The target is a DUF6438 domain-containing protein from Snuella, possibly a single domain of it.

Target sequence: MNLASYFKNNHKELPKLSEAFIKLSKGKSLNGCPVFDLWLFENGHVIYHGIDNVEKTGTYNGSVPQETIEKLKTCLNSIKPEDIGEAKGRDKALSILKTPNKKIVFQASKTKRSLYEINKVLEYIAENI

Starting antibody Fv, with VH and VL each numbered sequentially: VH: QVQLVQSGAEVKKPGASVKVSCKASGYISLLLPYNWVRQAPGQGLEWIGWIILDDGQIKYNEKFKGRVTMTRDTSISTAYMELSRLRSDDTAVYYCATDESRRRLALSYWGQGTLVTVSS VL: DIQMTQSPSSLSASVGDRVTITCKASQNIKNYLAWFQQKPGKAPKALIYSAKNLQSGVPSRFSGSGSGTDFTLTISSLQPEDFATYYCQQGLSFPATFGQGTKLEIK

Predicted starting complex, target first:
């Protein structure tokens, strides 16, 4: 799917951010990693908010296939504590993944298995919006 | 390059209320807290609470619970703090502050402050 | 509430001096300590986060050390623009609390 074409449509009919199924927040770091927020909705809607060290700043929206949502749900249900890793380093970016029943603070480079996959999918969406 | 821009100074009588706004002039995370901190003349800094713009989640300092109300308007990246039943010892500069590093309460960005004067 | 106590309350120093300011927490706060500089009429400026890490754009003459309950801010060679009030702040427990401040004055 070409996510870029979906993300050129503006904020028309934006859902409430609090209703997002997945929320991802990428933190600032000394090494210049991308800083953004991402909201993903169960119906496949995506809202992206570019903050710093990104090609697109500001708010963009689009959609992903329902199969991507179902894959992410499966990955979320499979997360184990050891997948999170230990966030270390005061100079490394911290990410926050929020769902209605989970909040995970993590360092992308320390993730494993299901959490690694969730993060990669969401980063891909953010990069191509 | 985020700037937090606050509403202008206010003069209030005891018993009144004041509502201070804080707007980001650049892009900032909607998933991180906007903090409110005050400083009475010649005094130190006192944390009042925080609000998350995305969902309106709030944490108040117990000292102010019952008199402080925090709200937000996510669409304009703006947080509000309202303090009611004002007393003369509420005279202070009120700051908003936030941090994009995801470190607990590492307040990297501060607004310019809003002087609230409570006098009869 | 966690009390934060700074020492000294005020300090006179000359340009070029090495200065240290200490901050003591009433309980273990791990490394959840920040340092701020404040000049009259201005908002606080963040200097140090997580006890030891310089904020972006802060000169390397500033450094932080410590963990647990005892923390130190050091300015290795004082400059004219460093005369200000300095605050420490713990961020481990709500409510966040600040030290009472250390006023650094020109001698």
């Amino acid at each position: 799917m070409n996510l870029a074409s979906y993300f050129k449509n503006n904020h028309k009919e934006l859902p409430k951010l609090s209703e997002a199924f997945i929320k991802l927040s990428k933190g600032k770091s000394l090494n210049g990693c991308p800083v953004f927020d991402l909201w993903l909705f169960e119906n496949g809607h995506v809202i992206y908010h570019g903050i710093d060290n990104v090609e697109k700043t500001g708010t963009y929206n689009g959609s992903v296939p329902q199969e991507t949502i179902e894959k992410l749900k499966t990955c979320l249900n499979s997360i184990k504590p050891e997948d999170i890793g230990e966030a270390k380093g005061r100079d490394k970016a911290l990410s926050i993944l929020k769902t209605p029943n989970k909040k995970i603070v993590f360092q992308a480079s320390k993730t494993k298995r299901s959490l690694y996959e969730i993060n990669k999918v969401l980063e891909y969406i953010a990069e191509n919006i | 390059q985020v700037q937090l821009v606050q509403s202008g100074a206010e003069v209030k009588k005891p018993g009144a209320s004041v509502k201070v706004s804080c707007k980001a002039s650049g892009y900032i995370s909607l998933l991180l807290p906007y903090n409110w901190v005050r400083q009475a003349p010649g005094q130190g800094l006192e944390w009042i609470g925080w609000i998350i713009l995305d969902d309106g989640q709030i944490k108040y300092n117990e000292k102010f619970k019952g008199r402080v109300t925090m709200t937000r308007d996510t669409s304009i990246s703006t947080a509000y703090m309202e303090l009611s039943r004002l007393r003369s010892d509420d005279t202070a500069v009120y700051y908003c502050a936030t941090d994009e590093s995801r470190r607990r309460l590492a307040l990297s960005y501060w607004g310019q402050g809003t002087l609230v004067t409570v006098s009869s | 509430d966690i009390q934060m106590t700074q020492s000294p309350s005020s300090l006179s120093a000359s340009v070029g001096d090495r200065v240290t300011i200490t901050c003591k927490a009433s309980q273990n706060i791990k490394n959840y300590l920040a340092w701020f500089q404040q000049k009259p009429g201005k908002a606080p400026k963040a200097l140090i986060y997580s006890a030891k890490n310089l904020q972006s754009g802060v000169p390397s003459r500033f450094s932080g050390s410590g963990s647990g309950t005892d923390f130190t801010l050091t300015i290795s060679s004082l400059q004219p623009e460093d005369f200000a009030t300095y605050y420490c702040q713990q961020g481990l427990s709500f409510p966040a609390t600040f030290g009472q401040g250390t006023k650094l004055e020109i001698k």

All structures and effects described here are computed, and none has been measured experimentally.

## Variant 1

Q: What do VH S29R, L30F and R102K do to the starting design?

A: Predicted affinity is far lower, and no reliable pose emerges. In CDR-H1, S29 normally hydrogen-bonds to target S25 and D37, while L30 packs against target W39. In CDR-H3, R102 forms a salt bridge with target D37. Lysine keeps the charge but may not reproduce arginine's hydrogen bonds, and the bulkier CDR-H1 residues may crowd the site.

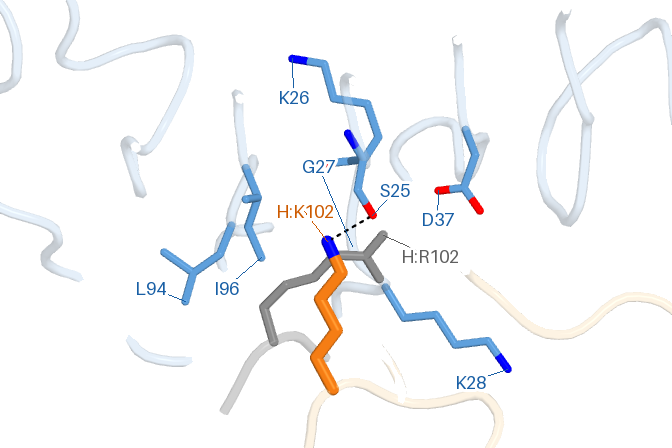
VH R102K near target S25 and D37, with the old side chain gray, the new one orange and target residues blue. In every panel, a dashed line is a polar contact in that particular model; the text counts only contacts that most of the models share.

## Variant 2

Q: How does the starting design respond to VH Y27F and L32I?

A: The modelled interaction gets much weaker, leaving the binding position uncertain. Y27 lies against target H49, I51, T57 and G58, and L32 only grazes target I96. These contacts do not explain why such conservative mutations cost so much.

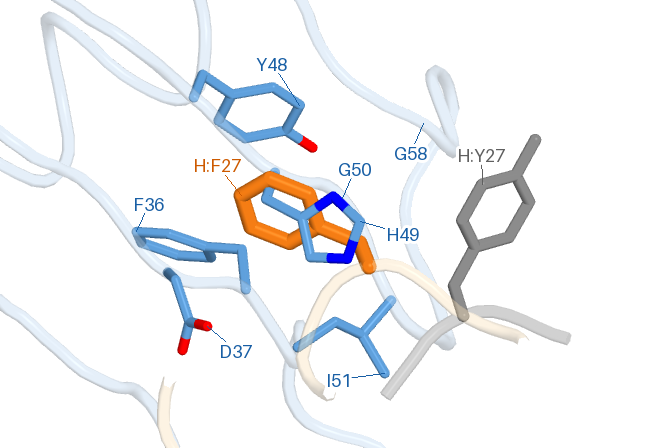
VH Y27F, overlaid on the earlier pose, near target H49 and I51.

## Variant 3

Q: What follows from VH L31F, R102Y and R103W?

A: Predicted affinity is higher, and this becomes the working design. F31 keeps leucine's packing and adds target K98. Y102 gives up the salt bridge to target D37 but retains the hydrogen bond to S25. W103 trades backbone hydrogen bonds for packing on target G89 and R90, still touching L94. VH D99 gains a salt bridge to target R90, and VH S101 a hydrogen bond. Shedding positive charge plausibly suits this basic surface, though the mutations cannot be credited separately.

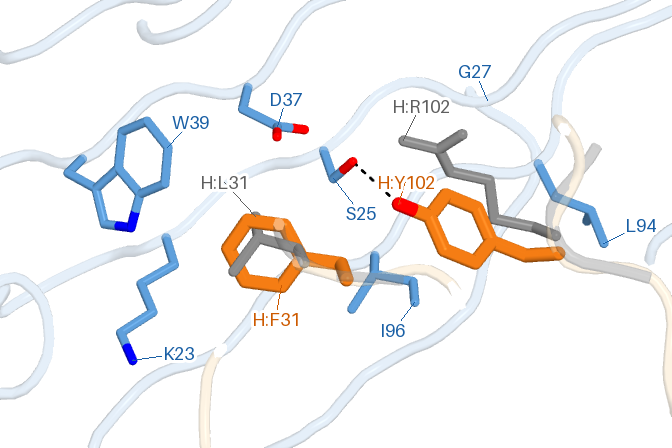
VH R102Y and L31F near target K23, S25, D37 and I96.

## Variant 4

Q: How does VH S29Q fare alongside VL Y49R and S50R?

A: The predicted effect is strongly negative, with no dependable model of the complex. In the working design, VL framework residue Y49 packs on target R90, and S50 in CDR-L2 hydrogen-bonds to it. Arginines here probably repel R90, obscuring any effect of replacing VH S29, the partner of target S25 and D37.

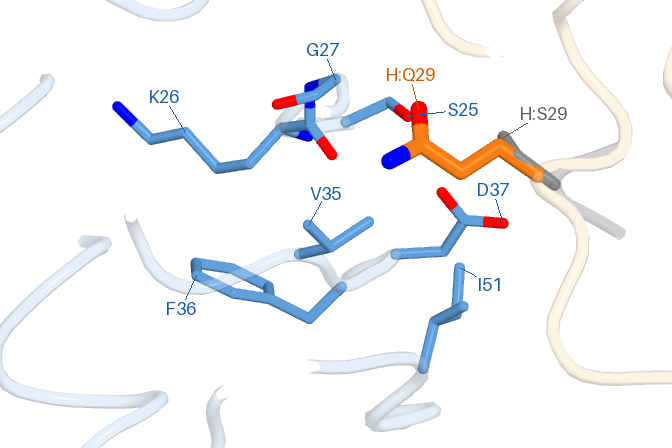
VH S29Q, overlaid on the earlier pose, near target S25 and D37.

## Variant 5

Q: What happens with VH S29L and W103R?

A: Predicted affinity drops sharply, and the Fv cannot be placed with confidence. Leucine's side chain cannot make serine's hydrogen bonds to target S25 and D37. Arginine, tolerated at 103 in the starting design, replaces the ring packed on target R90 with a like charge. Either could contribute.

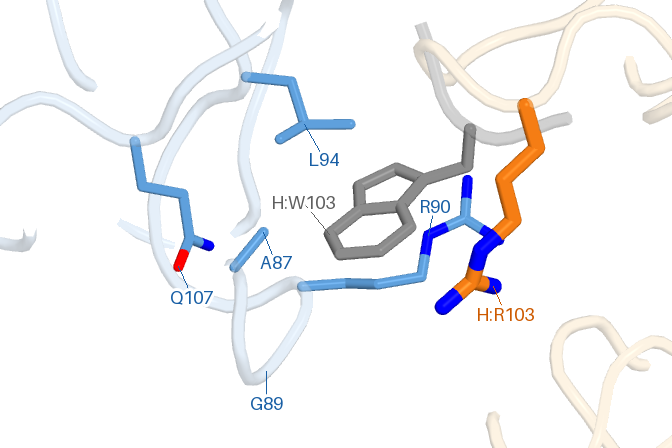
VH W103R, overlaid on the earlier pose, near target R90 and L94.

## Variant 6

Q: What is the effect of pairing VH S29Q with Y102L?

A: The modelled interaction gets stronger, so both mutations enter the working design. Q29 loses serine's hydrogen bond to target S25 but keeps one to D37, bonds to the K26 and F36 backbone, and packs on I51. L102 still rests on target S25, G27 and I96, without tyrosine's hydrogen bond or L94 contact. Nearby, VH L30 gains packing on target K23 and D37, while VH F31 shifts from target D37 and W39 toward I96. Glutamine's reach may help, which suggests that the VL arginines hurt variant 4.

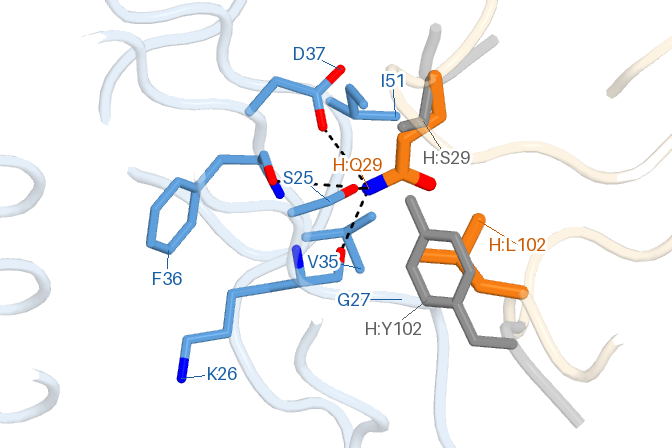
VH Y102L and S29Q near target S25, K26, F36 and D37.

## Variant 7

Q: How do VH Q29I, Q57W and S101Y affect the working design?

A: They make the modelled interaction far weaker, and its geometry is unresolved. Each replaces a hydrogen-bonding residue: Q29 at target K26, F36 and D37, Q57 in CDR-H2 at target K103, and S101 at target R90. Isoleucine has no polar side-chain group, and the rings may be too bulky.

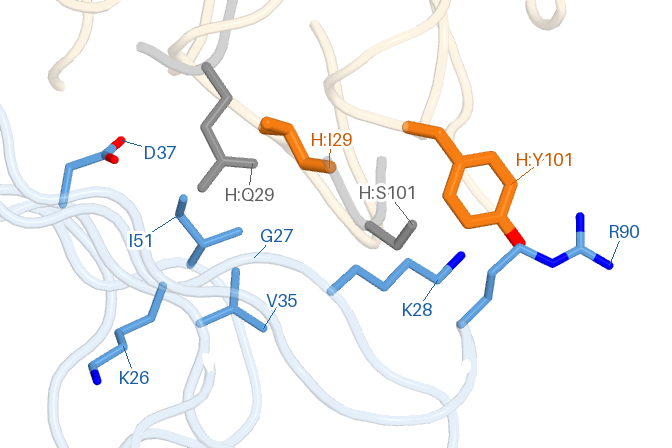
VH Q29I and S101Y near target D37, I51 and R90.

## Variant 8

Q: What comes of VH D55N with W103R?

A: Predicted affinity is much lower, with no trustworthy pose. D55 forms salt bridges with target K98 and K103, which neutral asparagine cannot do. W103 covers target A87, K88, R90 and L94. Both mutations make the binder more positive opposite basic residues, a likely penalty.

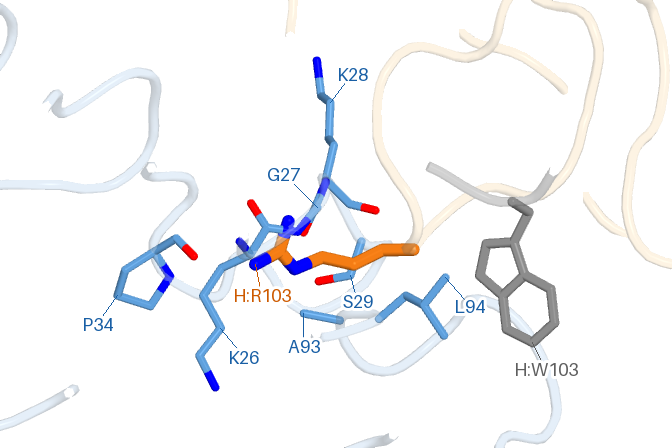
VH W103R, overlaid on the earlier pose, near target K28 and L94.

## Variant 9

Q: What do VH F31Y and W103Q do together with VL Y49Q?

A: Their predicted effect is heavily negative, and the complex has no clear arrangement. The glutamines remove rings that pack on target R90, probably sacrificing broad contact. VH F31 sits against target K23, S25, I96, K98 and K103, but whether an added hydroxyl fits there remains unknown.

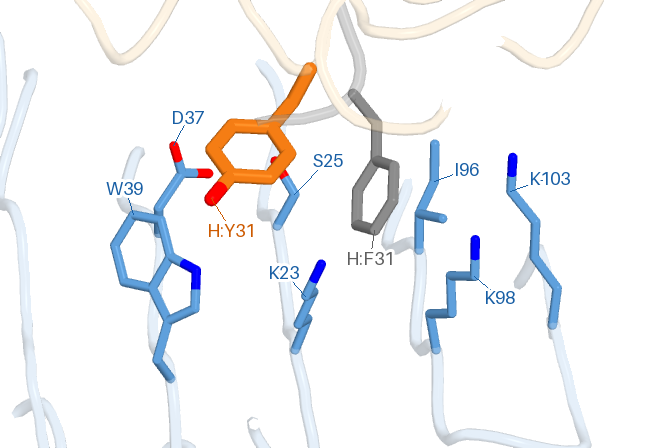
VH F31Y, overlaid on the earlier pose, near target K23, I96 and K98.

## Variant 10

Q: How does the design respond to VH L30V, S101I and L102I?

A: The modelled interaction weakens greatly, and no convincing pose is found. L30 packs on target K23, D37 and W39, and L102 on target S25, G27 and I96. Branching next to the backbone may alter these fits, while I101 lacks the hydroxyl that bonds to target R90.

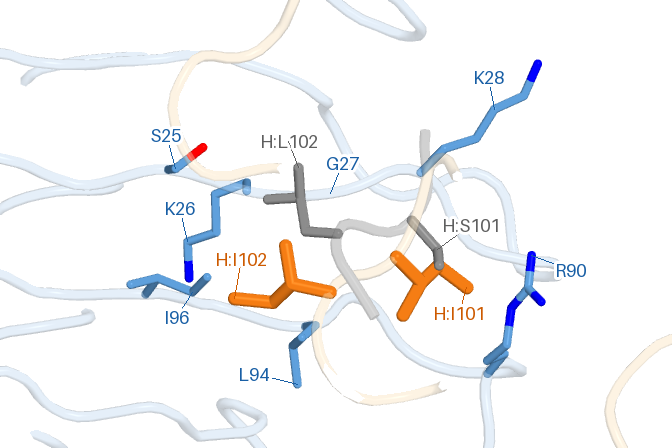
VH L102I and S101I, overlaid on the earlier pose, near target G27, R90 and I96.

## Variant 11

Q: What results from VH Q29N and L30Y?

A: Predicted affinity falls steeply, and the binding mode becomes uncertain. Asparagine keeps the amide but may fall short of the target K26 and F36 backbone that Q29 reaches. Tyrosine may be too large for leucine's place beside target D37 and W39.

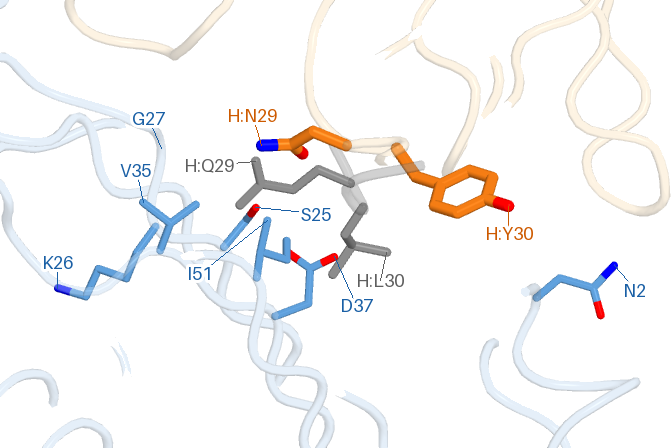
VH Q29N and L30Y, overlaid on the earlier pose, near target K26, D37 and I51.

## Variant 12

Q: Where do VH Y27D and A106P leave the design?

A: Predicted affinity is far lower, without a credible docked structure. In the working design, Y27 hydrogen-bonds to target D37 and packs on H49 and I51. Aspartate removes the ring and may repel D37. A106 only brushes target R90, but proline could reshape CDR-H3.

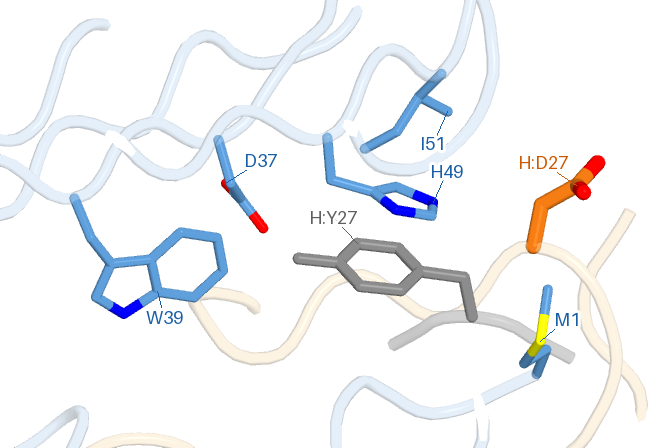
VH Y27D, overlaid on the earlier pose, near target D37, H49 and I51.

## Variant 13

Q: What happens when VH F31I accompanies VL Y49N?

A: The modelled interaction gets much weaker. I31 keeps target S25 and I96 but loses K23, K98 and K103. VL N49 makes no lasting contact, whereas tyrosine packed on target L30 and R90. VH L30 also loses target K23 and its backbone hydrogen bond to D37, although VH L102 gains target L94. The smaller side chains appear to cover too little surface.

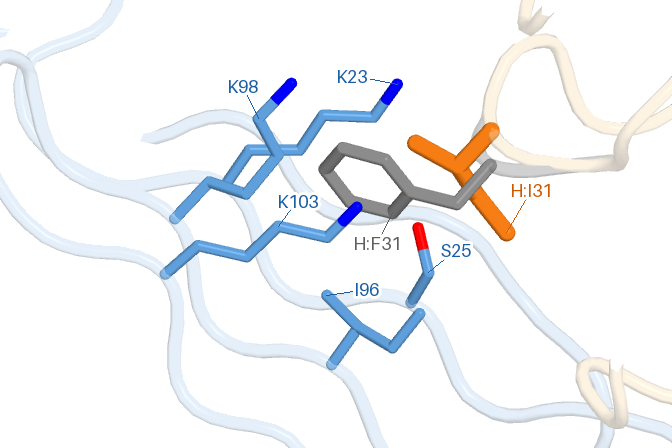
VH F31I near target K23, S25, I96, K98 and K103.

## Variant 14

Q: How do VH Y27W, L30I and D99Q fare?

A: The predicted effect is strongly negative. W27 keeps the hydrogen bond to target D37 and adds packing on L3 and W39, while I30 exchanges target K23 for S25. Q99 loses the salt bridge to target R90, and hydrogen bonds from VH Q57 to target K103 and VH E100 to target K28 disappear. These losses may outweigh the gains, which include a VH W103 bond to the target K92 backbone.

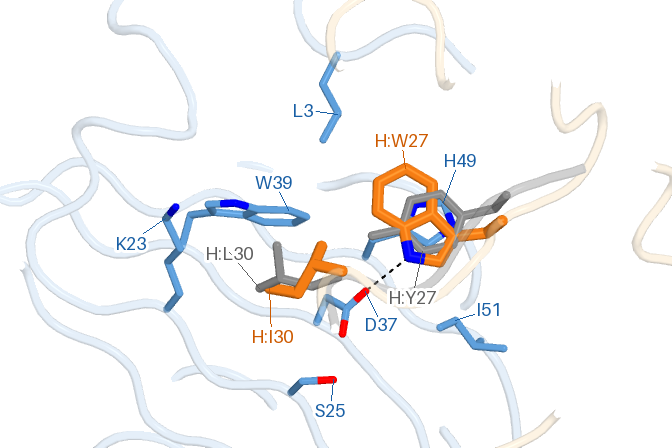
VH Y27W and L30I near target D37, W39, H49 and I51.

## Variant 15

Q: What is the effect of VH G26D and L102M plus VL Y49R?

A: Predicted affinity declines greatly, and the pose is unreliable. VL R49 again brings positive charge toward target R90, a plausible cause. VH G26 has no steady target contact but may shape its loop, and flexible methionine may fit target S25, G27 and I96 differently from leucine.

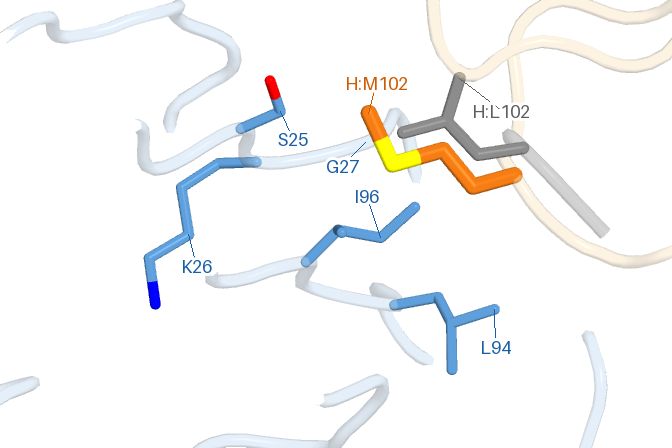
VH L102M near target S25, G27 and I96.

## Variant 16

Q: What follows from VH L30I and S101Y with VL S50M?

A: The modelled interaction is far weaker, with no well-defined complex. VH S101 hydrogen-bonds to target R90 and VL S50 lightly touches it, so larger residues may crowd that arginine. I30 still allowed a pose in variant 14, making it a less likely sole cause.

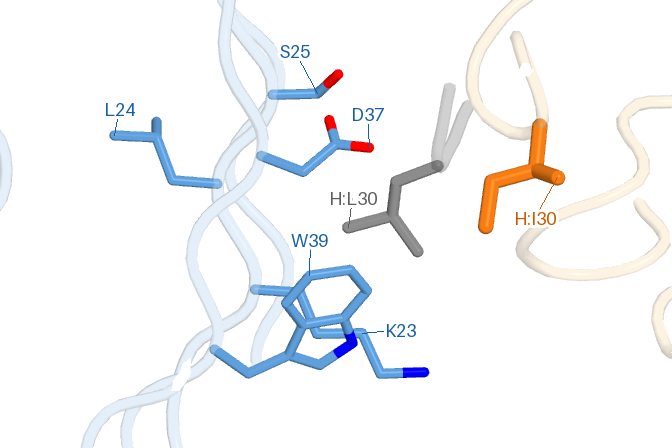
VH L30I, overlaid on the earlier pose, near target K23, D37 and W39.

## Variant 17

Q: What do VH Y27F and D99H do alongside VL S50R?

A: Predicted affinity is much lower, and the Fv's placement is uncertain. F27 lacks the hydroxyl that bonds to target D37. H99 removes the acid paired with target R90 while VL R50 adds positive charge nearby, probably making that patch repulsive.

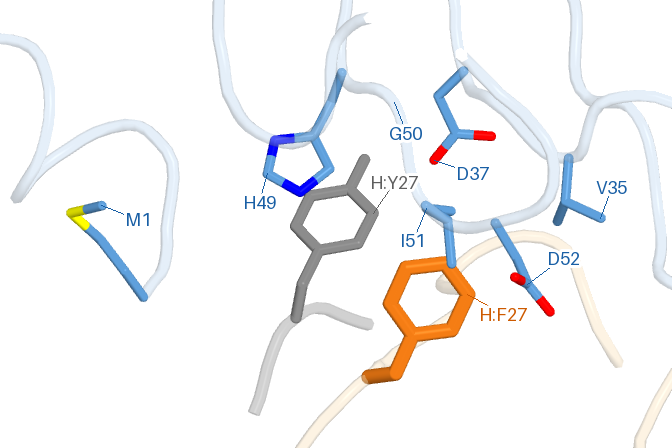
VH Y27F, overlaid on the earlier pose, near target D37, H49 and I51.

## What the predictions favor

The best design is variant 6, carrying VH S29Q, L31F, R102L and R103W. Its predicted affinity is far higher than the starting design's, and its modelled interface is moderately confident.

Final sequence: VH: QVQLVQSGAEVKKPGASVKVSCKASGYIQLFLPYNWVRQAPGQGLEWIGWIILDDGQIKYNEKFKGRVTMTRDTSISTAYMELSRLRSDDTAVYYCATDESLWRLALSYWGQGTLVTVSS VL: DIQMTQSPSSLSASVGDRVTITCKASQNIKNYLAWFQQKPGKAPKALIYSAKNLQSGVPSRFSGSGSGTDFTLTISSLQPEDFATYYCQQGLSFPATFGQGTKLEIK

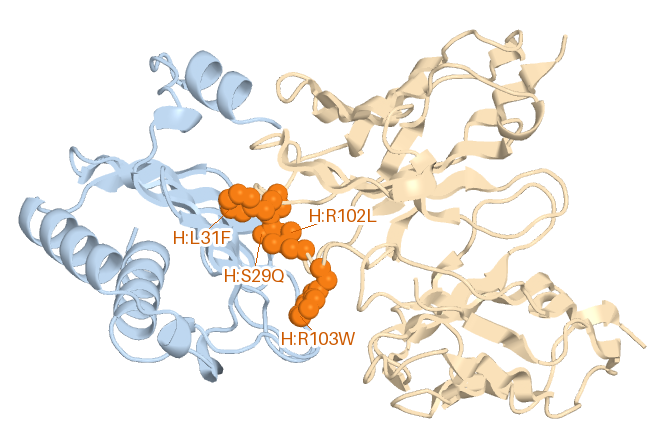
The final complex, with the target pale blue, the binder pale orange and side chains that differ from the start as orange spheres.

Mutations always came in groups, so preferences at individual positions are inferences.

Around target D37, the predictions favor a hydrogen-bonding ring at VH 27, glutamine at VH 29 and leucine at VH 30. Phenylalanine at VH 31 and leucine at VH 102 cover target S25 and I96.

Target lysines pair with acids: VH D54 with K23, VH D55 with K98 and K103, and VH E100 with K28. Target R90 is best served by an acid at VH 99, a small polar residue at VH 101, and aromatic rings at VH 103 and VL 49.

The predictions argue against adding positive charge near target R90, neutralizing VH D55 or D99, shrinking the packing rings, enlarging VH S101, and placing hydrophobic side chains at VH 29.